Designing a minibinder against cold shock-like protein CspJ

The target is the bacterial cold shock-like protein CspJ: MTTKITGLVKWFNPEKGFGFITPKDGSKDVFVHFSAIQSNEFRTLNENQEVEFSVEQGPKGPSAVNVVAL

The starting minibinder is: SMREKLADEFIELVAGYAIQANAKKEELKIVGKGVTNVIDLGSKKQLRSVIKVISKIKDPNLVLKMMKEFAEAKSSKDIERVAKKYEKKAQ

Here is the predicted structure of the unmutated complex.
């Protein structure tokens, strides 16, 4: 089962294609890799960009998947 | 490629520590520069070594401090020097 939640992009490094999202539900920040971004233009995110996403467990903690910029 | 896989592994590992430390935005910018420098300046062997060192560290704030030192790195010799420093701290 995939639960979608929203959050704000805390920071994103476009050169290396990774960053962090702060979920609005108060849960811990999640890692985001550019390959998880479903917007079709540039696969980048901006600071404070609102996003919708699902969470999967990564090697050291939660990772965002199916990230859509709102 | 194997180098891209190592770089992604390194990024995810550091990201996990940054989440555990509840790192703030300004800290993440510096940590991100450190990560970039390791990937850009370090050899494949050095990147593998750095991954091994940070995998042994229990304190997430120590890993972030290590990344901040990498942010000042200018060469692969700086990568090796910082890695050795933190290997001693990785008890």
């Amino acid at each position: 089962m995939t639960t979608k939640i929203t959050g704000l992009v805390k920071w994103f490094n476009p050169e290396k294609g990774f960053g962090f999202i702060t979920p609005k539900d108060g849960s811990k920040d999640v890692f985001v890799h550019f390959s998880a971004i479903q917007s079709n233009e540039f696969r980048t995110l901006n600071e404070n960009q609102e996003v919708e996403f699902s969470v999967e467990q990564g090697p050291k903690g939660p990772s965002a998947v199916n990230v859509v910029a709102l | 490629s194997m180098r891209e896989k190592l770089a992604d592994e390194f990024i995810e590992l550091v990201a996990g520590y940054a989440i555990q430390a509840n790192a703030k935005k300004e800290e993440l910018k510096i940590v991100g520069k450190g990560v970039t420098n390791v990937i850009d300046l370090g050899s494949k062997k050095q990147l593998r070594s750095v991954i091994k060192v940070i995998s042994k560290i229990k304190d997430p704030n120590l890993v972030l401090k290590m990344m901040k030192e990498f942010a000042e790195a200018k060469s692969s010799k700086d990568i090796e020097r910082v890695a050795k420093k933190y290997e001693k701290k990785a008890q």

Nothing here was measured in a binding experiment, and every structure and outcome is a computed prediction.

1. The first candidate carries L28Y, in the binder's second helix. It underperforms the starting design in silico by a wide margin. L28 rests against the target's K10, W11 and F20, and with tyrosine in its place the binder can no longer be placed reliably on the target. The larger ring may be hard to accommodate in this particular sequence. The starting design remains the running best.

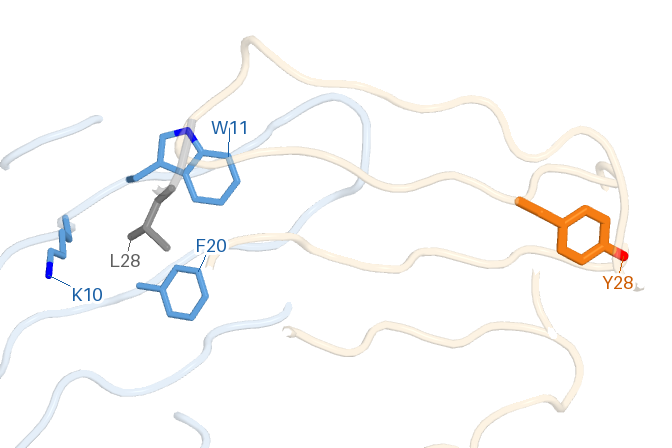
L28Y overlaid on the earlier design's pose, with the old side chain in gray, the new one in orange and the target's K10, W11 and F20 in blue. Throughout, dashed lines are the polar contacts of just the one model drawn; only those that persist from model to model count as bonds in the text.

2. Next comes K24E, a charge reversal in the loop between the binder's first two helices. This candidate falls far short of the running best in silico. The original lysine only grazes the target's K10. A glutamate might be expected to suit that positive neighbor, yet the prediction settles on no trustworthy complex. So faint a contact does not explain the loss, and the edit is dropped.

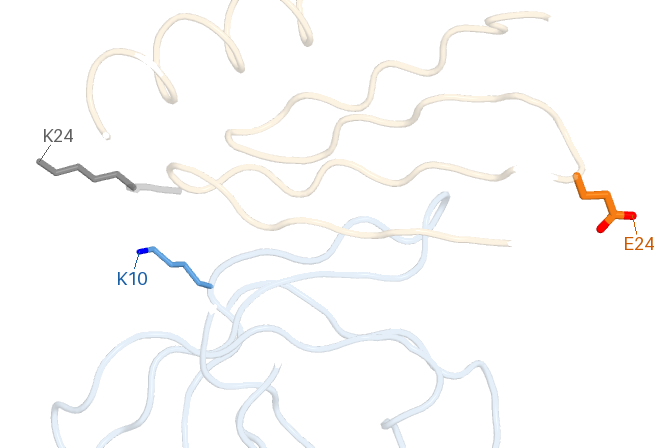
K24E overlaid on the earlier design's pose, beside the target's K10.

3. A23Y puts an aromatic ring in the same loop, and the result underperforms heavily in silico. A23 makes a backbone hydrogen bond to the target's K10, while the variant has no dependable binding position. Since that bond does not need a large side chain, one possibility is that tyrosine disturbs the loop and offers nothing in return. Alanine stays.

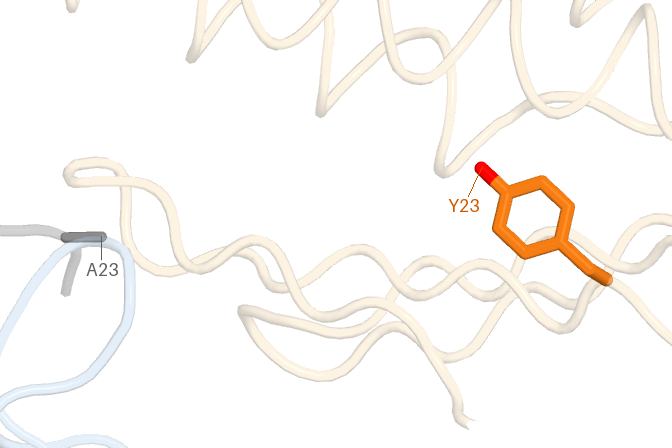
A23Y overlaid on the earlier design's pose, with no target residue near enough to be drawn.

4. With V35F, in the second helix, the candidate does much worse in silico than the running best. V35 lies against the target's F18, and after the edit it is unclear where the binder sits. Aromatic rings often pair well, but they need space to do so, and this spot may only have room for something compact. The valine is kept.

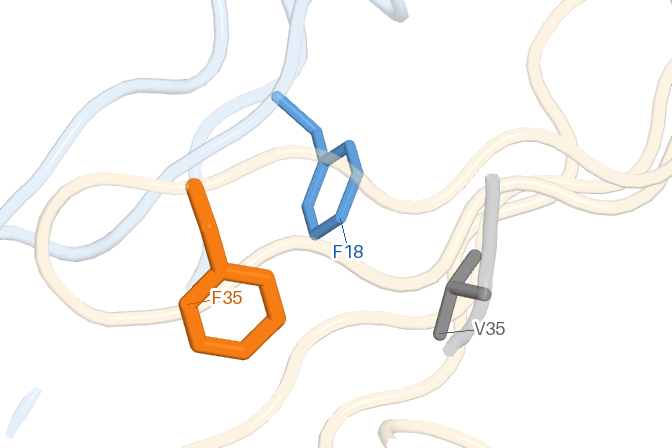
V35F overlaid on the earlier design's pose, next to the target's F18.

5. L13A shortens a side chain in the first helix, and in silico it roughly ties with the running best. The leucine leans on the target's K60, which alanine hardly reaches. Elsewhere, the binder's D40 comes close to the target's E15, a like charge. Neither change shows much in the outcome, which suggests that the leucine's contact contributes little. The edit is not carried forward.

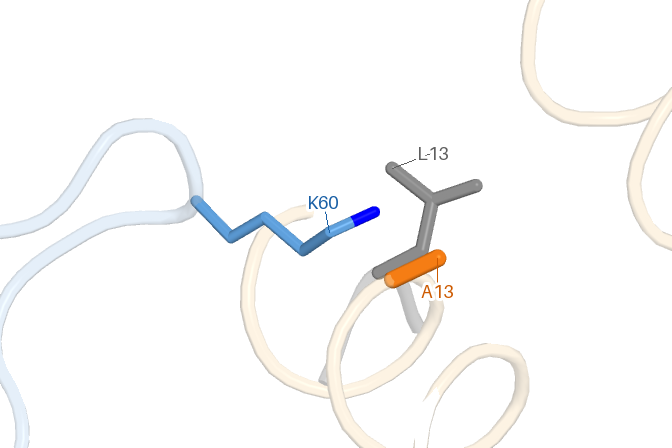
L13A with the target's K60.

6. L28E brings a negative charge to the second helix. The candidate underperforms in silico. Glutamate keeps leucine's contacts with the target's K10, W11 and F20, adding a salt bridge to K10 and a hydrogen bond to W11, and the binder's K29 gains a salt bridge to the target's E47. However, the new charge lies near the target's negative D29, and the binder's I19 loses touch with the target's V30. Repulsion and the cost of burying a charge beside aromatic rings probably outweigh the new bonds. The running best is unchanged.

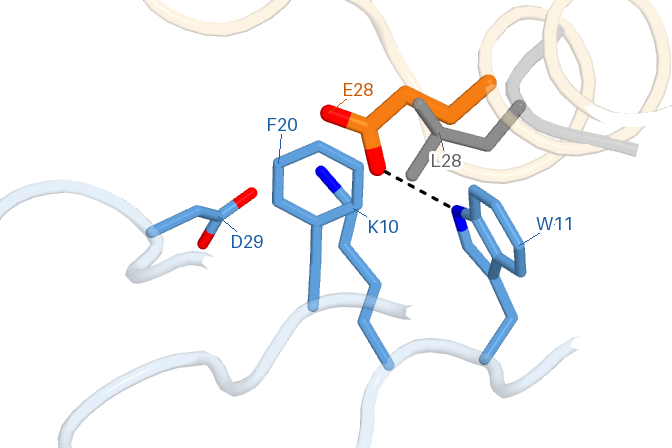
L28E among the target's K10, W11, F20 and D29.

7. The edit A15I, in the first helix, leaves the design far behind the running best in silico. A15 nestles against the target's F20 and F31, whereas the isoleucine variant yields no convincing complex. Alanine's small methyl group likely lets the helix lie close to those rings, and a branched side chain could hold it away despite being hydrophobic. The edit is discarded.

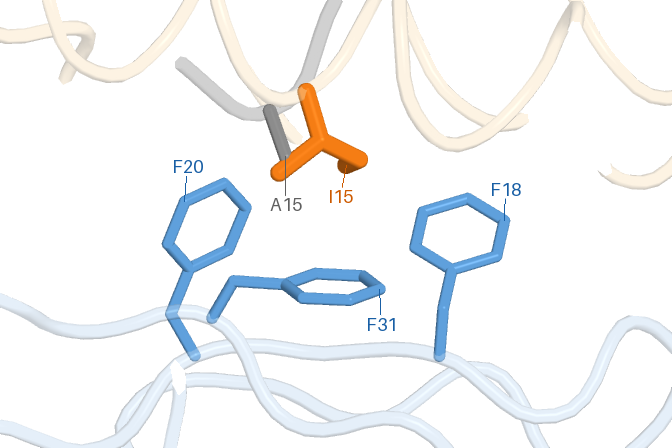
A15I with the target's F18, F20 and F31.

8. This candidate combines Q20E in the first helix with R48K in the third. It performs about on a par with the running best in silico. Neither position has a lasting contact with the target before or after, which is consistent with the small effect of adding a charge at one and conserving it at the other. Neither edit is kept.

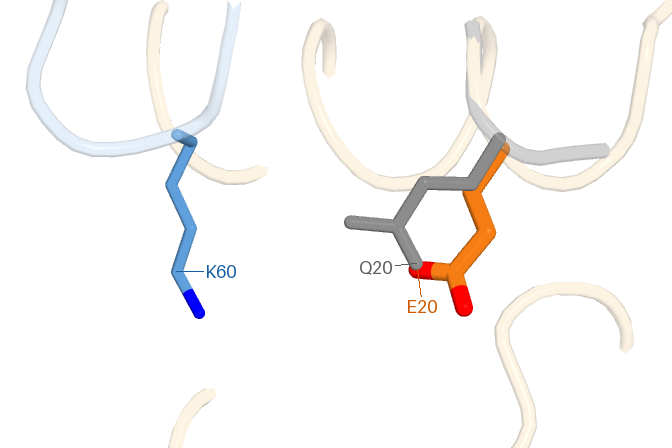
Q20E with the target's K60.

9. G16F gives a glycine position in the first helix a large side chain, and it outperforms the running best in silico. Glycine only brushes the target's K60, but phenylalanine settles against both K60 and G61 in a target loop. The ring plausibly fills open space along the lysine's hydrocarbon stem and the exposed backbone beside it. Replacing glycine may also steady the helix. The G16F design becomes the running best.

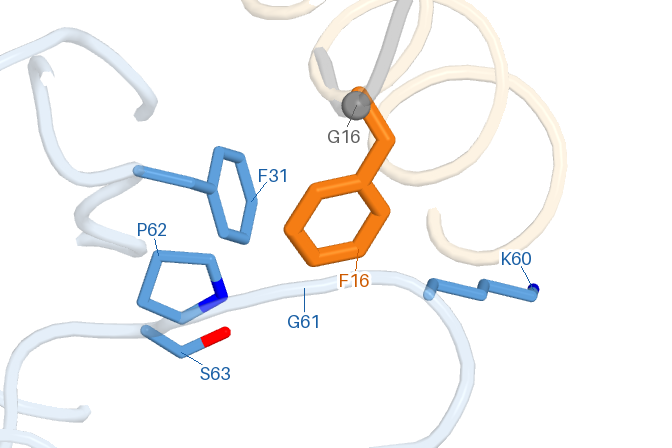
G16F with the target's F31, K60, G61, P62 and S63.

10. L28Y is now made on the design that carries G16F. In silico, the candidate outperforms the running best. Tyrosine keeps leucine's contacts with the target's K10, W11 and F20, and it also reaches the target's D29 and hydrogen bonds to it. The binder's K25 gains contact with the target's K10, while the binder's A23 loses its backbone bond to that lysine. A neutral ring tipped with a hydroxyl seems well suited to an aromatic patch bordered by an acid. The same edit fared very badly in the first candidate, and only G16F separates the two, so F16 may secure a binding position in which tyrosine fits. Both edits go forward.

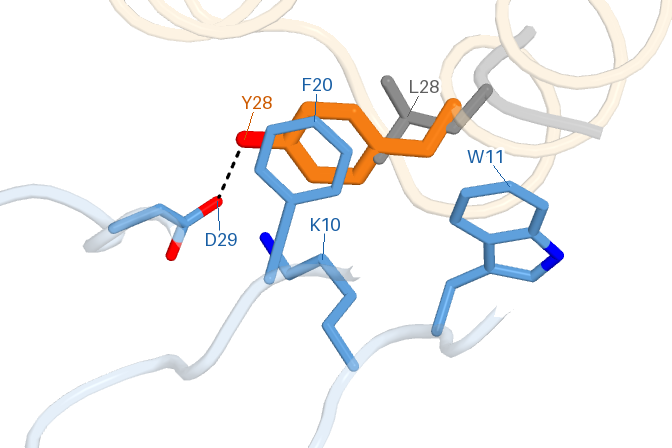
L28Y among the target's K10, W11, F20 and D29.

11. I11L in the first helix is paired with Y28V in the second. Together they underperform the running best severely in silico. I11 sits on the target's F18 and F31, and Y28 spans the target's K10, W11, F20 and D29. With both replaced, no reliable arrangement of the two proteins emerges. Valine lacks tyrosine's reach and hydroxyl, but this candidate alone cannot divide the blame. Both edits are rejected.

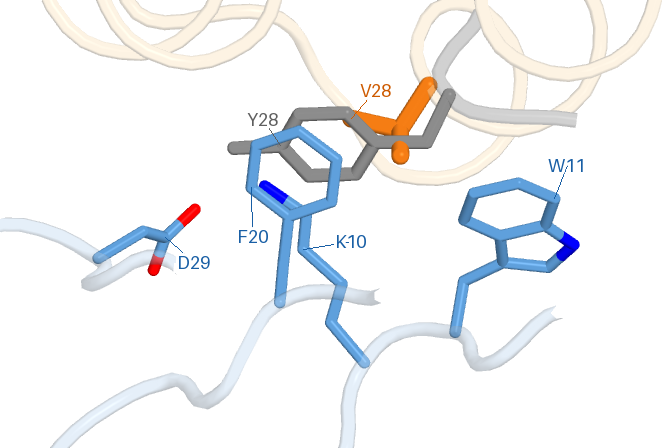
Y28V with the target's K10, W11, F20 and D29.

12. Another pair follows, A15E in the first helix and K25H in the second. The in silico result is far below the running best. Beforehand, A15 touches the target's F20 and F31, while K25 lies along the target's K10 and forms a salt bridge with its E47. Afterward the binder's placement is uncertain. Glutamate would push bulk and charge against aromatic rings, and a mostly neutral histidine would likely give up the salt bridge. Either could be responsible, and neither is retained.

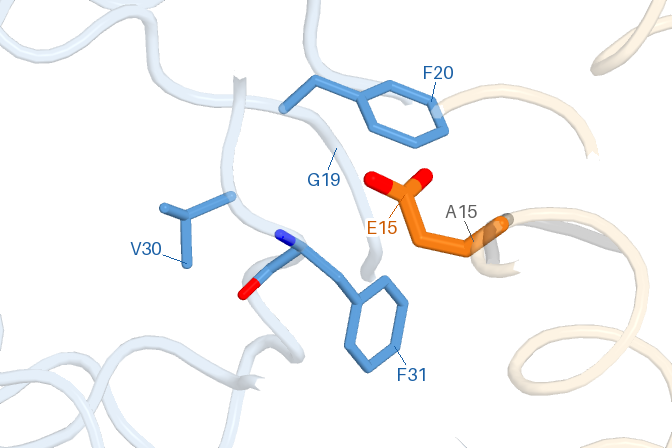
A15E overlaid on the earlier design's pose, with the target's G19, F20, V30 and F31.

13. G32I replaces a glycine in the second helix, and the candidate underperforms sharply in silico. Glycine just skims the target's W11, N13 and F18. Isoleucine makes fuller contact with W11 and F18, but the binder's Y28 leaves W11, its K25 leaves the target's K10, and its D8 loses a hydrogen bond to the target's H33. The new side chain appears to act as a wedge, gaining local contact while loosening the wider interface. Glycine stays.

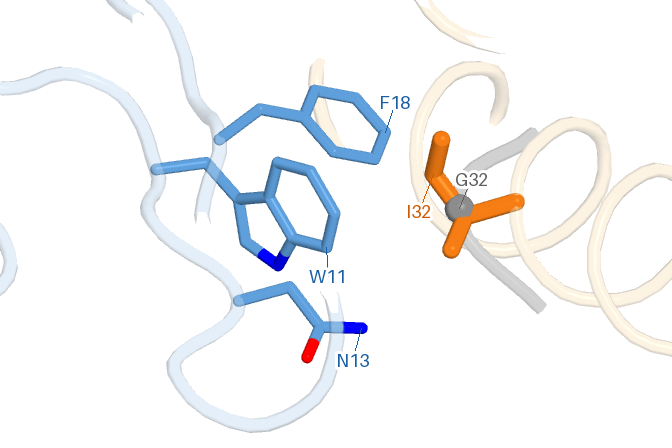
G32I with the target's W11, N13 and F18.

14. The next edit is K29F, also in the second helix. It trails the running best in silico by a long way. Lysine makes only glancing contact with the target's W11, and phenylalanine does the same, so the new ring gains no real packing. The contacts leave the size of the drop unexplained. The lysine is kept.

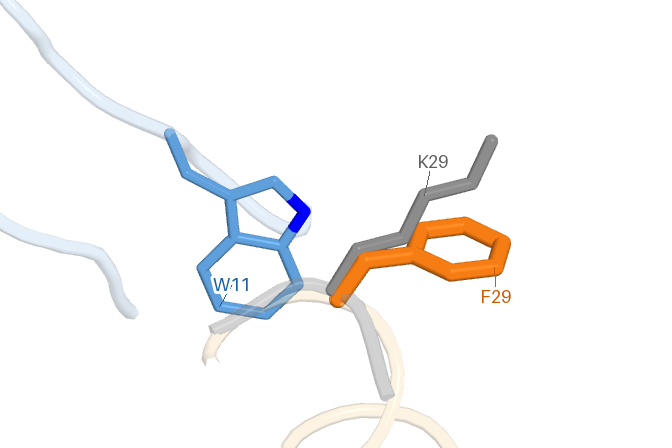
K29F beside the target's W11.

15. I11L is tried alone, and it underperforms the running best in silico. Leucine meets the target's F18 and F31 just as isoleucine does, and the binder's F16 even gains contact with the target's P62. The contacts give no clear reason, though isoleucine's branching may fit the rings more snugly. The loss is smaller than with I11L and Y28V together, suggesting that Y28V added harm of its own. Isoleucine remains.

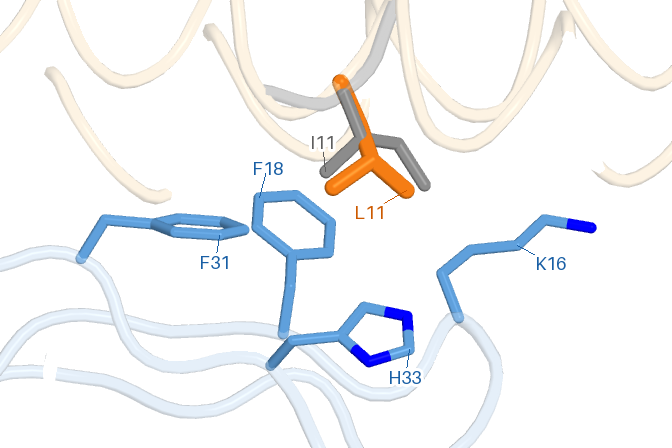
I11L with the target's K16, F18, F31 and H33.

16. K5E in the first helix comes with K24S in the loop that follows it. This candidate outperforms the running best in silico. Position 5 has no stable contact with the target in either form, and position 24 goes from none to a light touch on the target's K10. That explains little. Lowering the binder's positive charge might ease its approach to a site rich in lysines, but K24E did very poorly on the starting design, so charge alone is not a sufficient account. Neither edit can be credited separately, and both are carried forward.

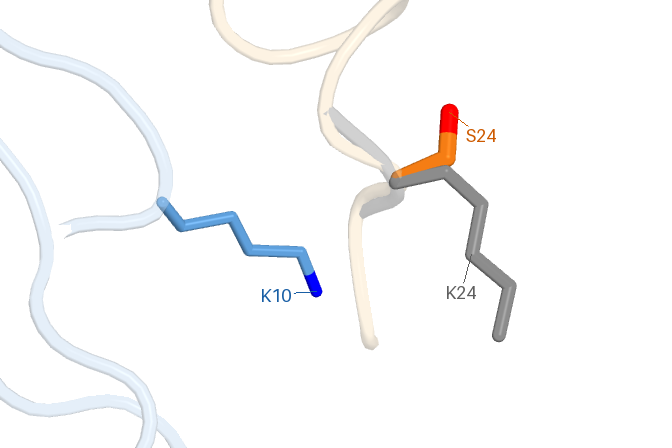
K24S beside the target's K10.

The best design overall carries K5E, G16F, K24S and L28Y. It far outperforms the starting design in silico, and its interface is predicted with confidence.

Its sequence is: SMREELADEFIELVAFYAIQANASKEEYKIVGKGVTNVIDLGSKKQLRSVIKVISKIKDPNLVLKMMKEFAEAKSSKDIERVAKKYEKKAQ

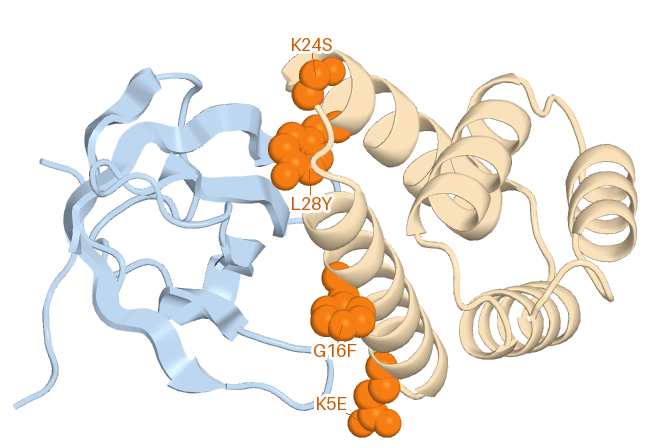
The whole final complex, with the target in pale blue, the binder in pale orange and the side chains that differ from the start as orange spheres.

The predictions favor a binder that fits closely over the target's aromatic strand residues W11, F18, F20 and F31. In the binder's first helix, that means isoleucine in preference to leucine at position 11, a small alanine at 15, and the hydrophobic I19 lying across the target's F20, D29, V30 and F31. Phenylalanine at binder position 16 extends the contact to the target's loop at K60 and G61. With that ring present, tyrosine is favored at binder position 28, where it covers the target's W11 and F20 and hydrogen bonds to D29. The second helix also does best with glycine at 32 and a compact valine at 35.

Around this core, the modelled interface uses polar side chains: the binder's K25 and D40 form salt bridges with the target's E47 and K16, respectively, and its D8 hydrogen bonds to the target's H33. The predictions argue against added bulk at binder positions 15, 23, 32 and 35, glutamate at 24 or 28, and phenylalanine at 29. They reward larger side chains only where the rest of the interface seems able to accommodate them, so an edit that fails in one sequence can be worth revisiting after another position has changed.